# An antibody Fv against a Marinomonas YHS domain protein

The target was a YHS domain protein from Marinomonas.

Target sequence: MLFVLTLVFTAGVNAKKLNLDKDQLALEGYDPVSYFSEEPMKGYPALQIRHNQVLYYFENEENRLAFSENPEKYVPAYGGWCAWAMLDGDKVEVDPLSYKIINGKNHLYYNGFWGDTLAKWNKKAGKDGEQSLIDVADKEWAEID

Starting Fv, with VH and VL each numbered sequentially: VH: QVQLQESGPGLVKPSETLSLTCTVSGFIVSEAILHWVRQAPGKGLEWLGVILEGGGTNYNTPFTSRLTISVDTSKNQFSLKLSSVTAADTAVYYCAREYFMSFPHWGQGTLVTVSS VL: EIVLTQSPDFQSVTPKEKVTITCRASQSVGGFLHWYQQKPDQSPKLLIKHASKLYSGIPSRFSGSGSGTDFTLTINSLEAEDAATYYCQQTNDSIVTFGQGTKLEIK

Predicted starting complex, target first:
Amino acid sequence: MLFVLTLVFTAGVNAKKLNLDKDQLALEGYDPVSYFSEEPMKGYPALQIRHNQVLYYFENEENRLAFSENPEKYVPAYGGWCAWAMLDGDKVEVDPLSYKIINGKNHLYYNGFWGDTLAKWNKKAGKDGEQSLIDVADKEWAEID
Amino acid sequence: QVQLQESGPGLVKPSETLSLTCTVSGFIVSEAILHWVRQAPGKGLEWLGVILEGGGTNYNTPFTSRLTISVDTSKNQFSLKLSSVTAADTAVYYCAREYFMSFPHWGQGTLVTVSS
Amino acid sequence: EIVLTQSPDFQSVTPKEKVTITCRASQSVGGFLHWYQQKPDQSPKLLIKHASKLYSGIPSRFSGSGSGTDFTLTINSLEAEDAATYYCQQTNDSIVTFGQGTKLEIK
Repeated sequence: MLFVLTLVFTAGVNAKKLNLDKDQLALEGYDPVSYFSEEPMKGYPALQIRHNQVLYYFENEENRLAFSENPEKYVPAYGGWCAWAMLDGDKVEVDPLSYKIINGKNHLYYNGFWGDTLAKWNKKAGKDGEQSLIDVADKEWAEID
Repeated sequence: QVQLQESGPGLVKPSETLSLTCTVSGFIVSEAILHWVRQAPGKGLEWLGVILEGGGTNYNTPFTSRLTISVDTSKNQFSLKLSSVTAADTAVYYCAREYFMSFPHWGQGTLVTVSS
Repeated sequence: EIVLTQSPDFQSVTPKEKVTITCRASQSVGGFLHWYQQKPDQSPKLLIKHASKLYSGIPSRFSGSGSGTDFTLTINSLEAEDAATYYCQQTNDSIVTFGQGTKLEIK
């Protein structure tokens, strides 16, 4: 009677929904490398890479090369969803110009009618310590199906 | 523990101003996004407006000339004033706290009747 | 103004059955669609946020799906206590709107 209930669970097979447009474009076309330099810059469709089925645009060839050499450095945290909302495990759209580099990763934030969530994040980080927020958001992201 | 409680007169005469207060606990009123919603008897939910953390307000279109939402930080309260009321303003009025763009916390509601 | 239209307006349902309620938006609301339950003489109760995220403490028989304009609330095995009116809500626009409501009764 070894009925094998070692059936493959889909936990490692189910891809998380990422913050992409209908064409699988990340960051609304902002250059993922540019966040790590002076300021976020719009990429050109002619300068692109597809990485793990996600489309990225680049502002220049140097950034495209840098991404191709180490994509995971530049891929945004939490699939590009709002880091403030990720404290509660929510997938919320972002303003691609509202961002913060934390622990070497690009974190993005909603900024719109309902508020400036980067400002809320910074206020809470000042009270609770930024790493404590990251630990919470990381756990929530890991538990999302 | 987040709690909200509406208070105010249950009866208001036509043409007068409806005035309600929401007393909150478990959070600081000036650090929250706070809404008023009403429900006429037997009808659905109608959003009235919001006050944001910075004090900015936004009102549903039919109410822009009659509605004021404000905060009293010293009492940890926020309020609604609706001027020039008619029988059509008879409803249960709810205060609610927004959290991550949904409304997880509501007051119990208070019925306001507009009648002569 | 974004109009939310629910279907059906009313449904009489048998316990243990699957119930589906739909909400259609007049224009895209992305994922900013939430579901509430309201029993007589009670405040609305948040069930589902952001189309599909179950709120803390809500039974797993409730689920939500959809994006853009077409959304669904599902009760997989209806219980007698689920008799209530259900509302969808959008927060994509600066003017918040609710659907007209769907009343479920047990028969």

All structures and binding outcomes here were predicted by a model, and none was measured experimentally.

## CDR-H3 and the target's aromatic side chains

The first design changed VH Met101 to Phe, and predicted binding rose. From its place in CDR-H3, the methionine had rested against target Tyr110 and Trp114. Phenylalanine kept both neighbors and also reached target Val92, so the broad, rigid ring probably filled this hydrophobic corner better than a flexible thioether. This design became the current lead.

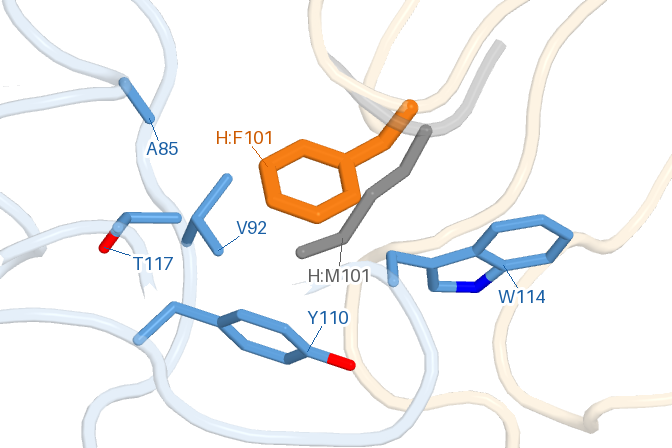
VH Met101 to Phe near target Val92, Tyr110 and Trp114, with the old side chain in gray, the new one in orange and target residues in blue. In every panel, a dashed line is a polar contact in that particular model; the description keeps to bonds found in a majority of the models.

The next design combined VH Asn58 to His with VL Ser94 to Pro, and was predicted to bind about as strongly as the current lead. These positions, in CDR-H2 and CDR-L3, lay against target Phe113 both before and after. The replacements found no new partners, and neither was kept.

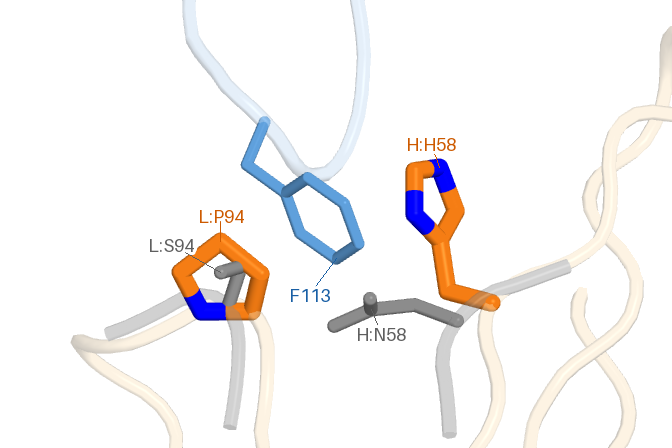
VH Asn58 to His and VL Ser94 to Pro beside target Phe113.

## CDR-L1 and CDR-L3 near target Trp81 and Glu93

The Fv with VL Gly31 to Leu and VL Asn92 to Lys far outbound the current lead in the prediction. Glycine in CDR-L1 had made no lasting contact, whereas leucine reached target Lys17, Trp81 and Lys91. An indole and the aliphatic stems of lysines make a reasonable seat for a branched hydrocarbon. In CDR-L3, the asparagine had only grazed target Glu93, and lysine formed a salt bridge with it. VL His50 lost its contact with target Val92, apparently an affordable price. This comparison could not divide the credit between the mutations, and both joined VH Phe101 in the current lead.

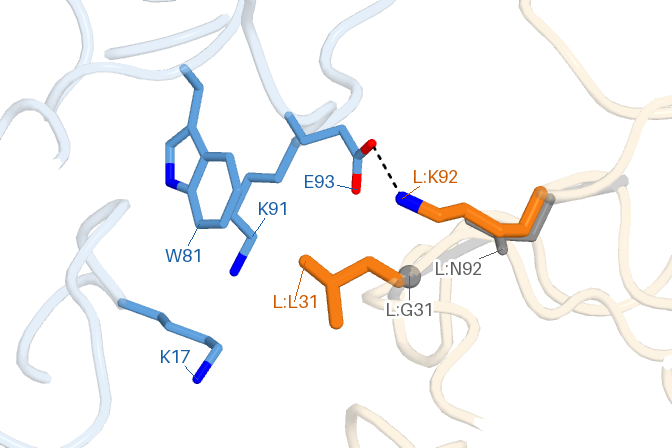
VL Gly31 to Leu and VL Asn92 to Lys with target Lys17, Trp81, Lys91 and Glu93.

With VH Asn58 to Asp and VL Leu31 to Met, the modelled interaction was badly undermined. Methionine held on to target Trp81 but let go of Lys17 and Lys91. The aspartate stayed against target Phe113, placing a negative charge beside a nonpolar ring. Elsewhere, VH Leu52 came away from target Trp114 and VL His50 regained target Val92. A poorer fit in CDR-L1, the cost of desolvating a carboxylate, or both could have been responsible. The pair was discarded.

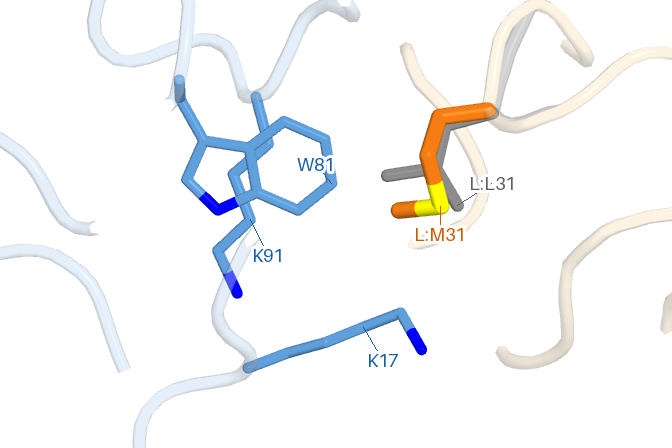
VL Leu31 to Met with target Lys17, Trp81 and Lys91.

When VL Lys92 to Tyr was applied alone, binding was predicted to weaken. The salt bridge to target Glu93 disappeared, and the tyrosine merely brushed that residue and target Trp114. VL Leu31 also lost touch with target Lys91. This suggested that the positive charge was useful in its own right and that aromatic bulk could not replace it. The lysine stayed.

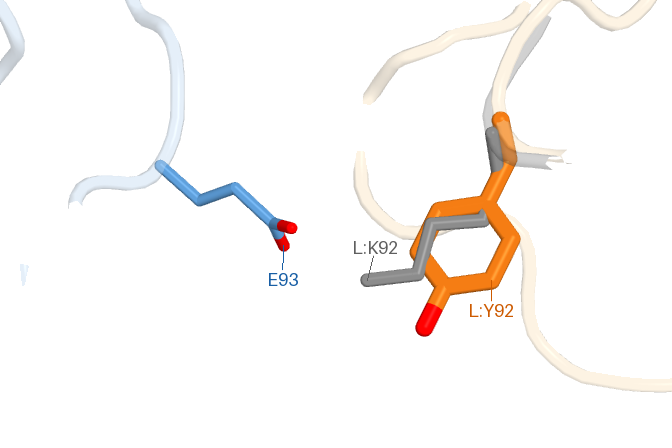
VL Lys92 to Tyr beside target Glu93.

## The CDR3 loops near target Ala85 and Trp114

Another design changed VH Phe100 to Ile, and computed binding held roughly steady. The CDR-H3 phenylalanine had covered Trp84, Ala85 and Asp88 on a target helix. Isoleucine kept the latter two and exchanged Trp84 for target Asp90. The position therefore seemed able to use an aliphatic side chain as well as a ring, but with nothing gained, the current lead retained phenylalanine.

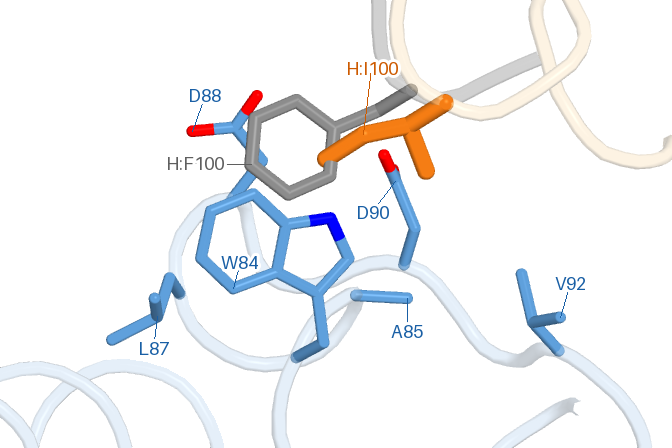
VH Phe100 to Ile with target Trp84, Ala85, Asp88 and Asp90.

VL Thr91 to Lys and VL Ser94 to Phe were evaluated together, and this Fv was predicted to bind far more weakly than the current lead. Locally, CDR-L3 looked intact. VL position 91 kept its backbone hydrogen bond to target Trp114, the new lysine also leaned on that residue, and VL Asp93 added a backbone hydrogen bond to it. The phenylalanine met target Phe113, as serine had.

The losses lay farther out: VH Ile33 and Glu98 parted from target Trp114, and VL Leu31 from target Lys17. The larger side chains may have shifted the tryptophan in its seat between the two domains, although neither could be blamed individually. Both were dropped.

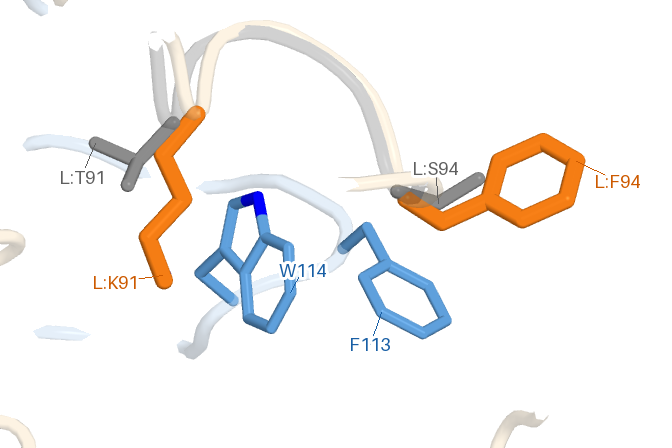
VL Thr91 to Lys and VL Ser94 to Phe with target Phe113 and Trp114.

## CDR-H2 and target Lys120

The Fv with VH Glu53 to Trp fell far short of the current lead in predicted binding. Glutamate had formed a salt bridge with Lys120 on a target helix. Tryptophan still lay along that lysine but offered no countercharge. A salt bridge that appeared between VH Glu31 and target Lys123 did not make up the difference. The likely reading was that this spot needed charge pairing more than added surface, and the glutamate remained.

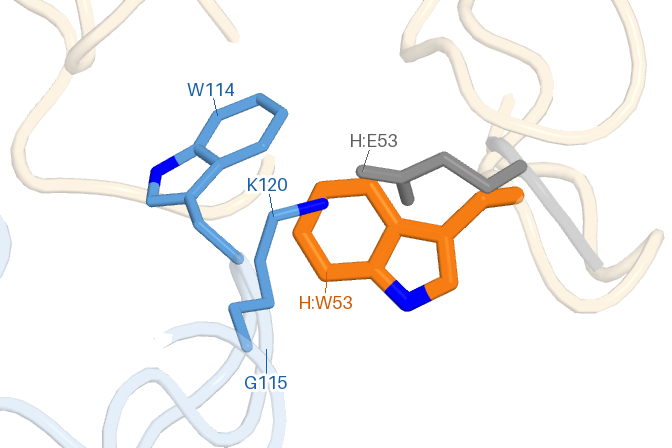
VH Glu53 to Trp with target Trp114, Gly115 and Lys120.

## Across the VL face

With VL Leu31 to Pro and VL Val96 to Trp, the predicted interaction was severely weakened. The model could not place this Fv reliably on the target, so there were no new contacts to interpret. Leucine had occupied the patch around target Trp81, and the CDR-L3 valine had bordered target Trp114. Proline might have distorted CDR-L1, or tryptophan might have crowded the space around Trp114, but both ideas were conjecture. Neither mutation went forward.

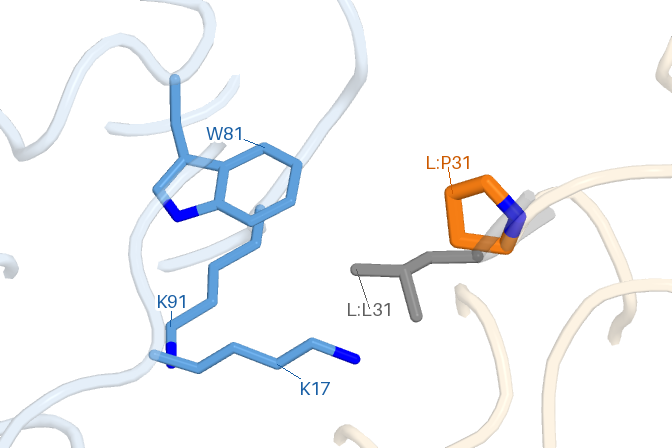
VL Leu31 to Pro with target Lys17, Trp81 and Lys91.

When VL His50 to Trp was introduced, the modelled hold on the target weakened sharply. The CDR-L2 histidine had sat against target Asp90. Tryptophan preserved that contact, added a hydrogen bond to it and reached target Val92, while VL Lys53 gained a salt bridge to the same aspartate. However, VL Leu31 lost target Lys17 and Lys91, and VH Leu52 lost target Trp114. Making room for the indole seemed to improve its own surroundings at the expense of the wider fit, and histidine was retained.

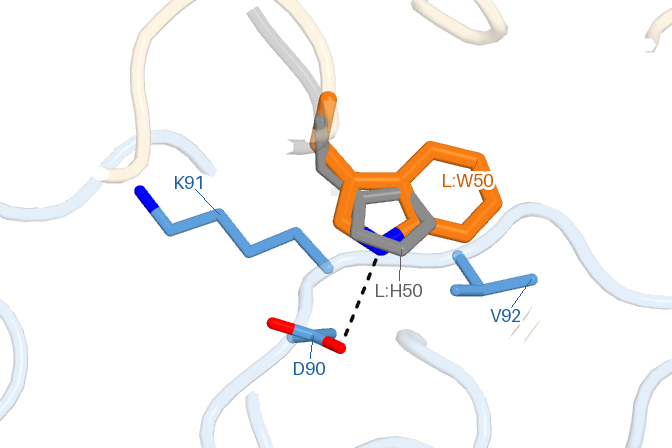
VL His50 to Trp with target Asp90, Lys91 and Val92.

The following design paired VL Phe32 to Ile with VL Lys92 to Glu, and predicted binding dropped steeply. The CDR-L1 ring had spanned target Val92, Glu93 and Tyr110, whereas isoleucine only skimmed target Lys91. The glutamate gave up the salt bridge to target Glu93, which presumably repelled it, and made just a glancing contact with target Trp114. Gains elsewhere, from VH Glu31 to target Lys123, VH Tyr99 to target Asp88 and VL His50 to target Asp90, did not compensate. Either mutation could have done much of the damage, and both were left behind.

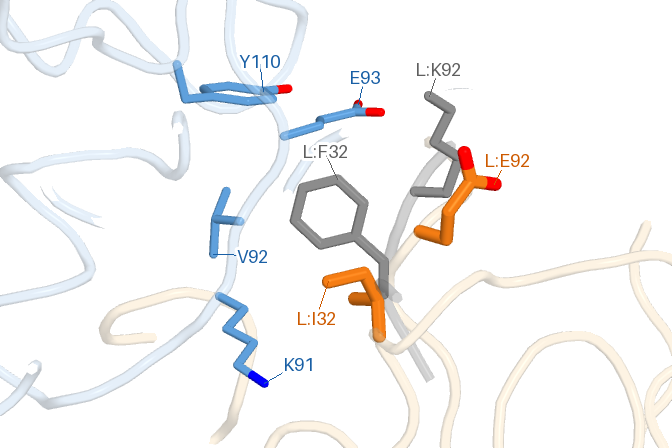
VL Phe32 to Ile and VL Lys92 to Glu with target Lys91, Val92, Glu93 and Tyr110.

## CDR-L2 and the loop around target Gly89

VL Lys53 to His was evaluated next, giving an Fv expected to bind about as well as the current lead. Lysine had donated hydrogen bonds to the backbone of target Asp88 and Gly89. Histidine kept the bond to Gly89, nestled against that residue and bonded to target Asp90 in place of Asp88, while VL Leu31 slipped off target Lys91. The exchange looked roughly even, and the lysine was left in place.

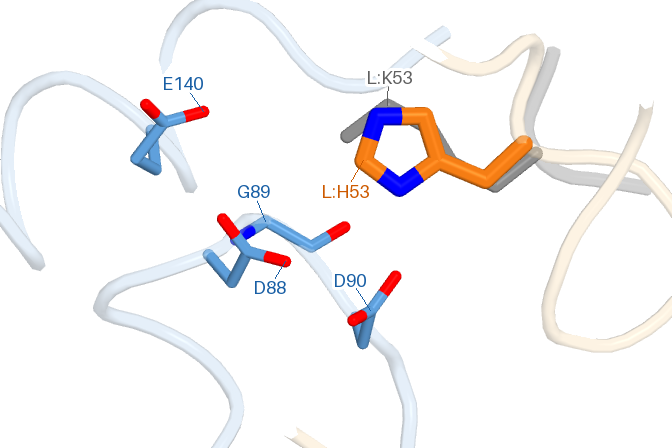
VL Lys53 to His with target Asp88, Gly89 and Asp90.

The Fv with VL Ser52 to Gly roughly matched the current lead in computed binding. Neither residue engaged the target consistently, so removing the side chain probably cost the interface little. The mutation was not adopted.

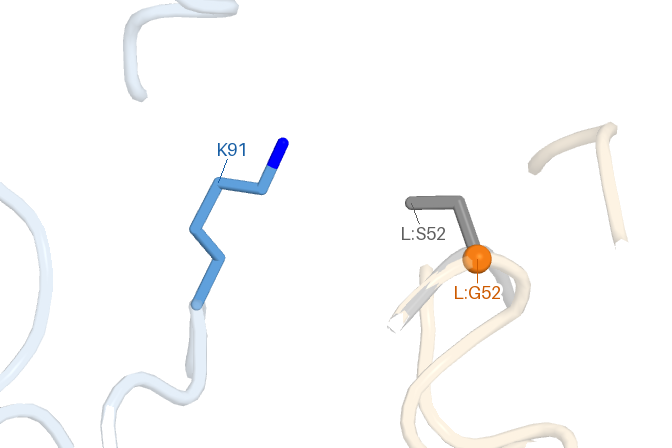
VL Ser52 to Gly, shown with target Lys91.

## CDR-H3 beside target Trp114

With VH Glu98 to Met, the modelled interaction was reinforced. Both side chains lay against target Trp114, so the contacts alone did not explain the gain. Plausibly, the glutamate had paid a desolvation penalty beside the indole with no target salt bridge to repay it, while methionine offered similar reach with a neutral, polarizable surface. This mutation was carried forward.

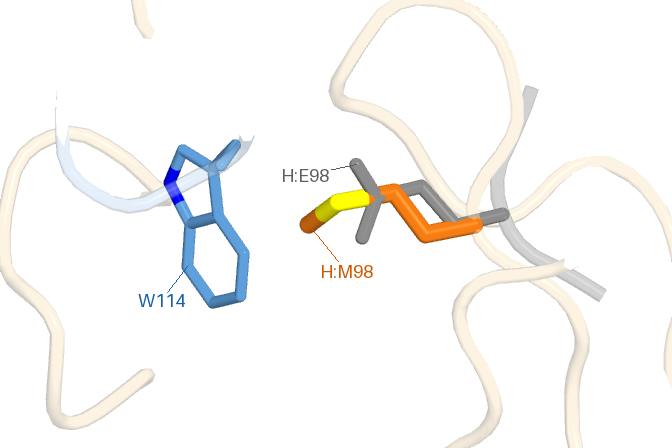
VH Glu98 to Met beside target Trp114.

## The interface as a whole

The best design overall carried VH Glu98 to Met, VH Met101 to Phe, VL Gly31 to Leu and VL Asn92 to Lys. It was predicted to bind far better than the starting Fv, and its interface was modelled with confidence.

Its sequence: VH: QVQLQESGPGLVKPSETLSLTCTVSGFIVSEAILHWVRQAPGKGLEWLGVILEGGGTNYNTPFTSRLTISVDTSKNQFSLKLSSVTAADTAVYYCARMYFFSFPHWGQGTLVTVSS VL: EIVLTQSPDFQSVTPKEKVTITCRASQSVGLFLHWYQQKPDQSPKLLIKHASKLYSGIPSRFSGSGSGTDFTLTINSLEAEDAATYYCQQTKDSIVTFGQGTKLEIK

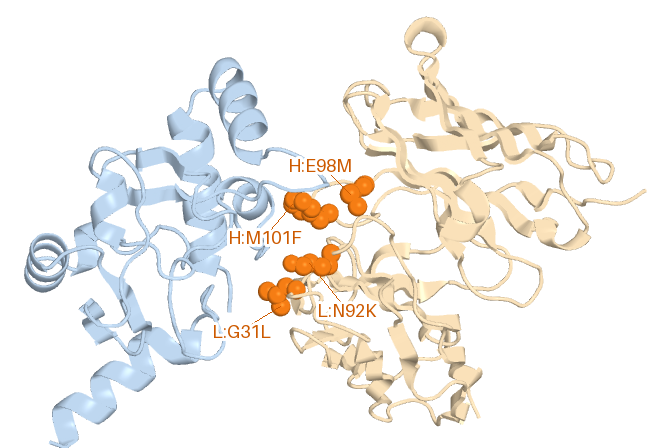
The whole final complex, with the target in pale blue, the Fv in pale orange and side chains that differ from the start as orange spheres.

The predictions favored a largely nonpolar enclosure for target Trp114, built from VH Ile33, His35, Val50, Leu52, Met98 and Phe101 together with VL Val96, and supported by a backbone hydrogen bond from VL Thr91. Within it, they preferred methionine to glutamate at VH 98 and an aromatic ring to methionine at VH 101. Around it, they favored leucine at VL 31 against target Lys17 and Trp81, and the best design kept a ring at VL 32 across target Val92, Glu93 and Tyr110, although those positions were only varied in pairs. Either hydrophobic residue tried at VH 100 served.

The predictions also favored matched charges: an acid at VH 53 for target Lys120 and a base at VL 92 for target Glu93. Framework VL Lys49, which was never varied, paired with target Asp88 and Asp90, while VL 52 and 53 tolerated the mutations tried. The changes to avoid were trading the VH 53 or VL 92 salt bridge for an aromatic ring, and adding bulk at VL 50 or at VL 91 and 94 together, where new local contacts came with losses around target Trp114 and Lys17.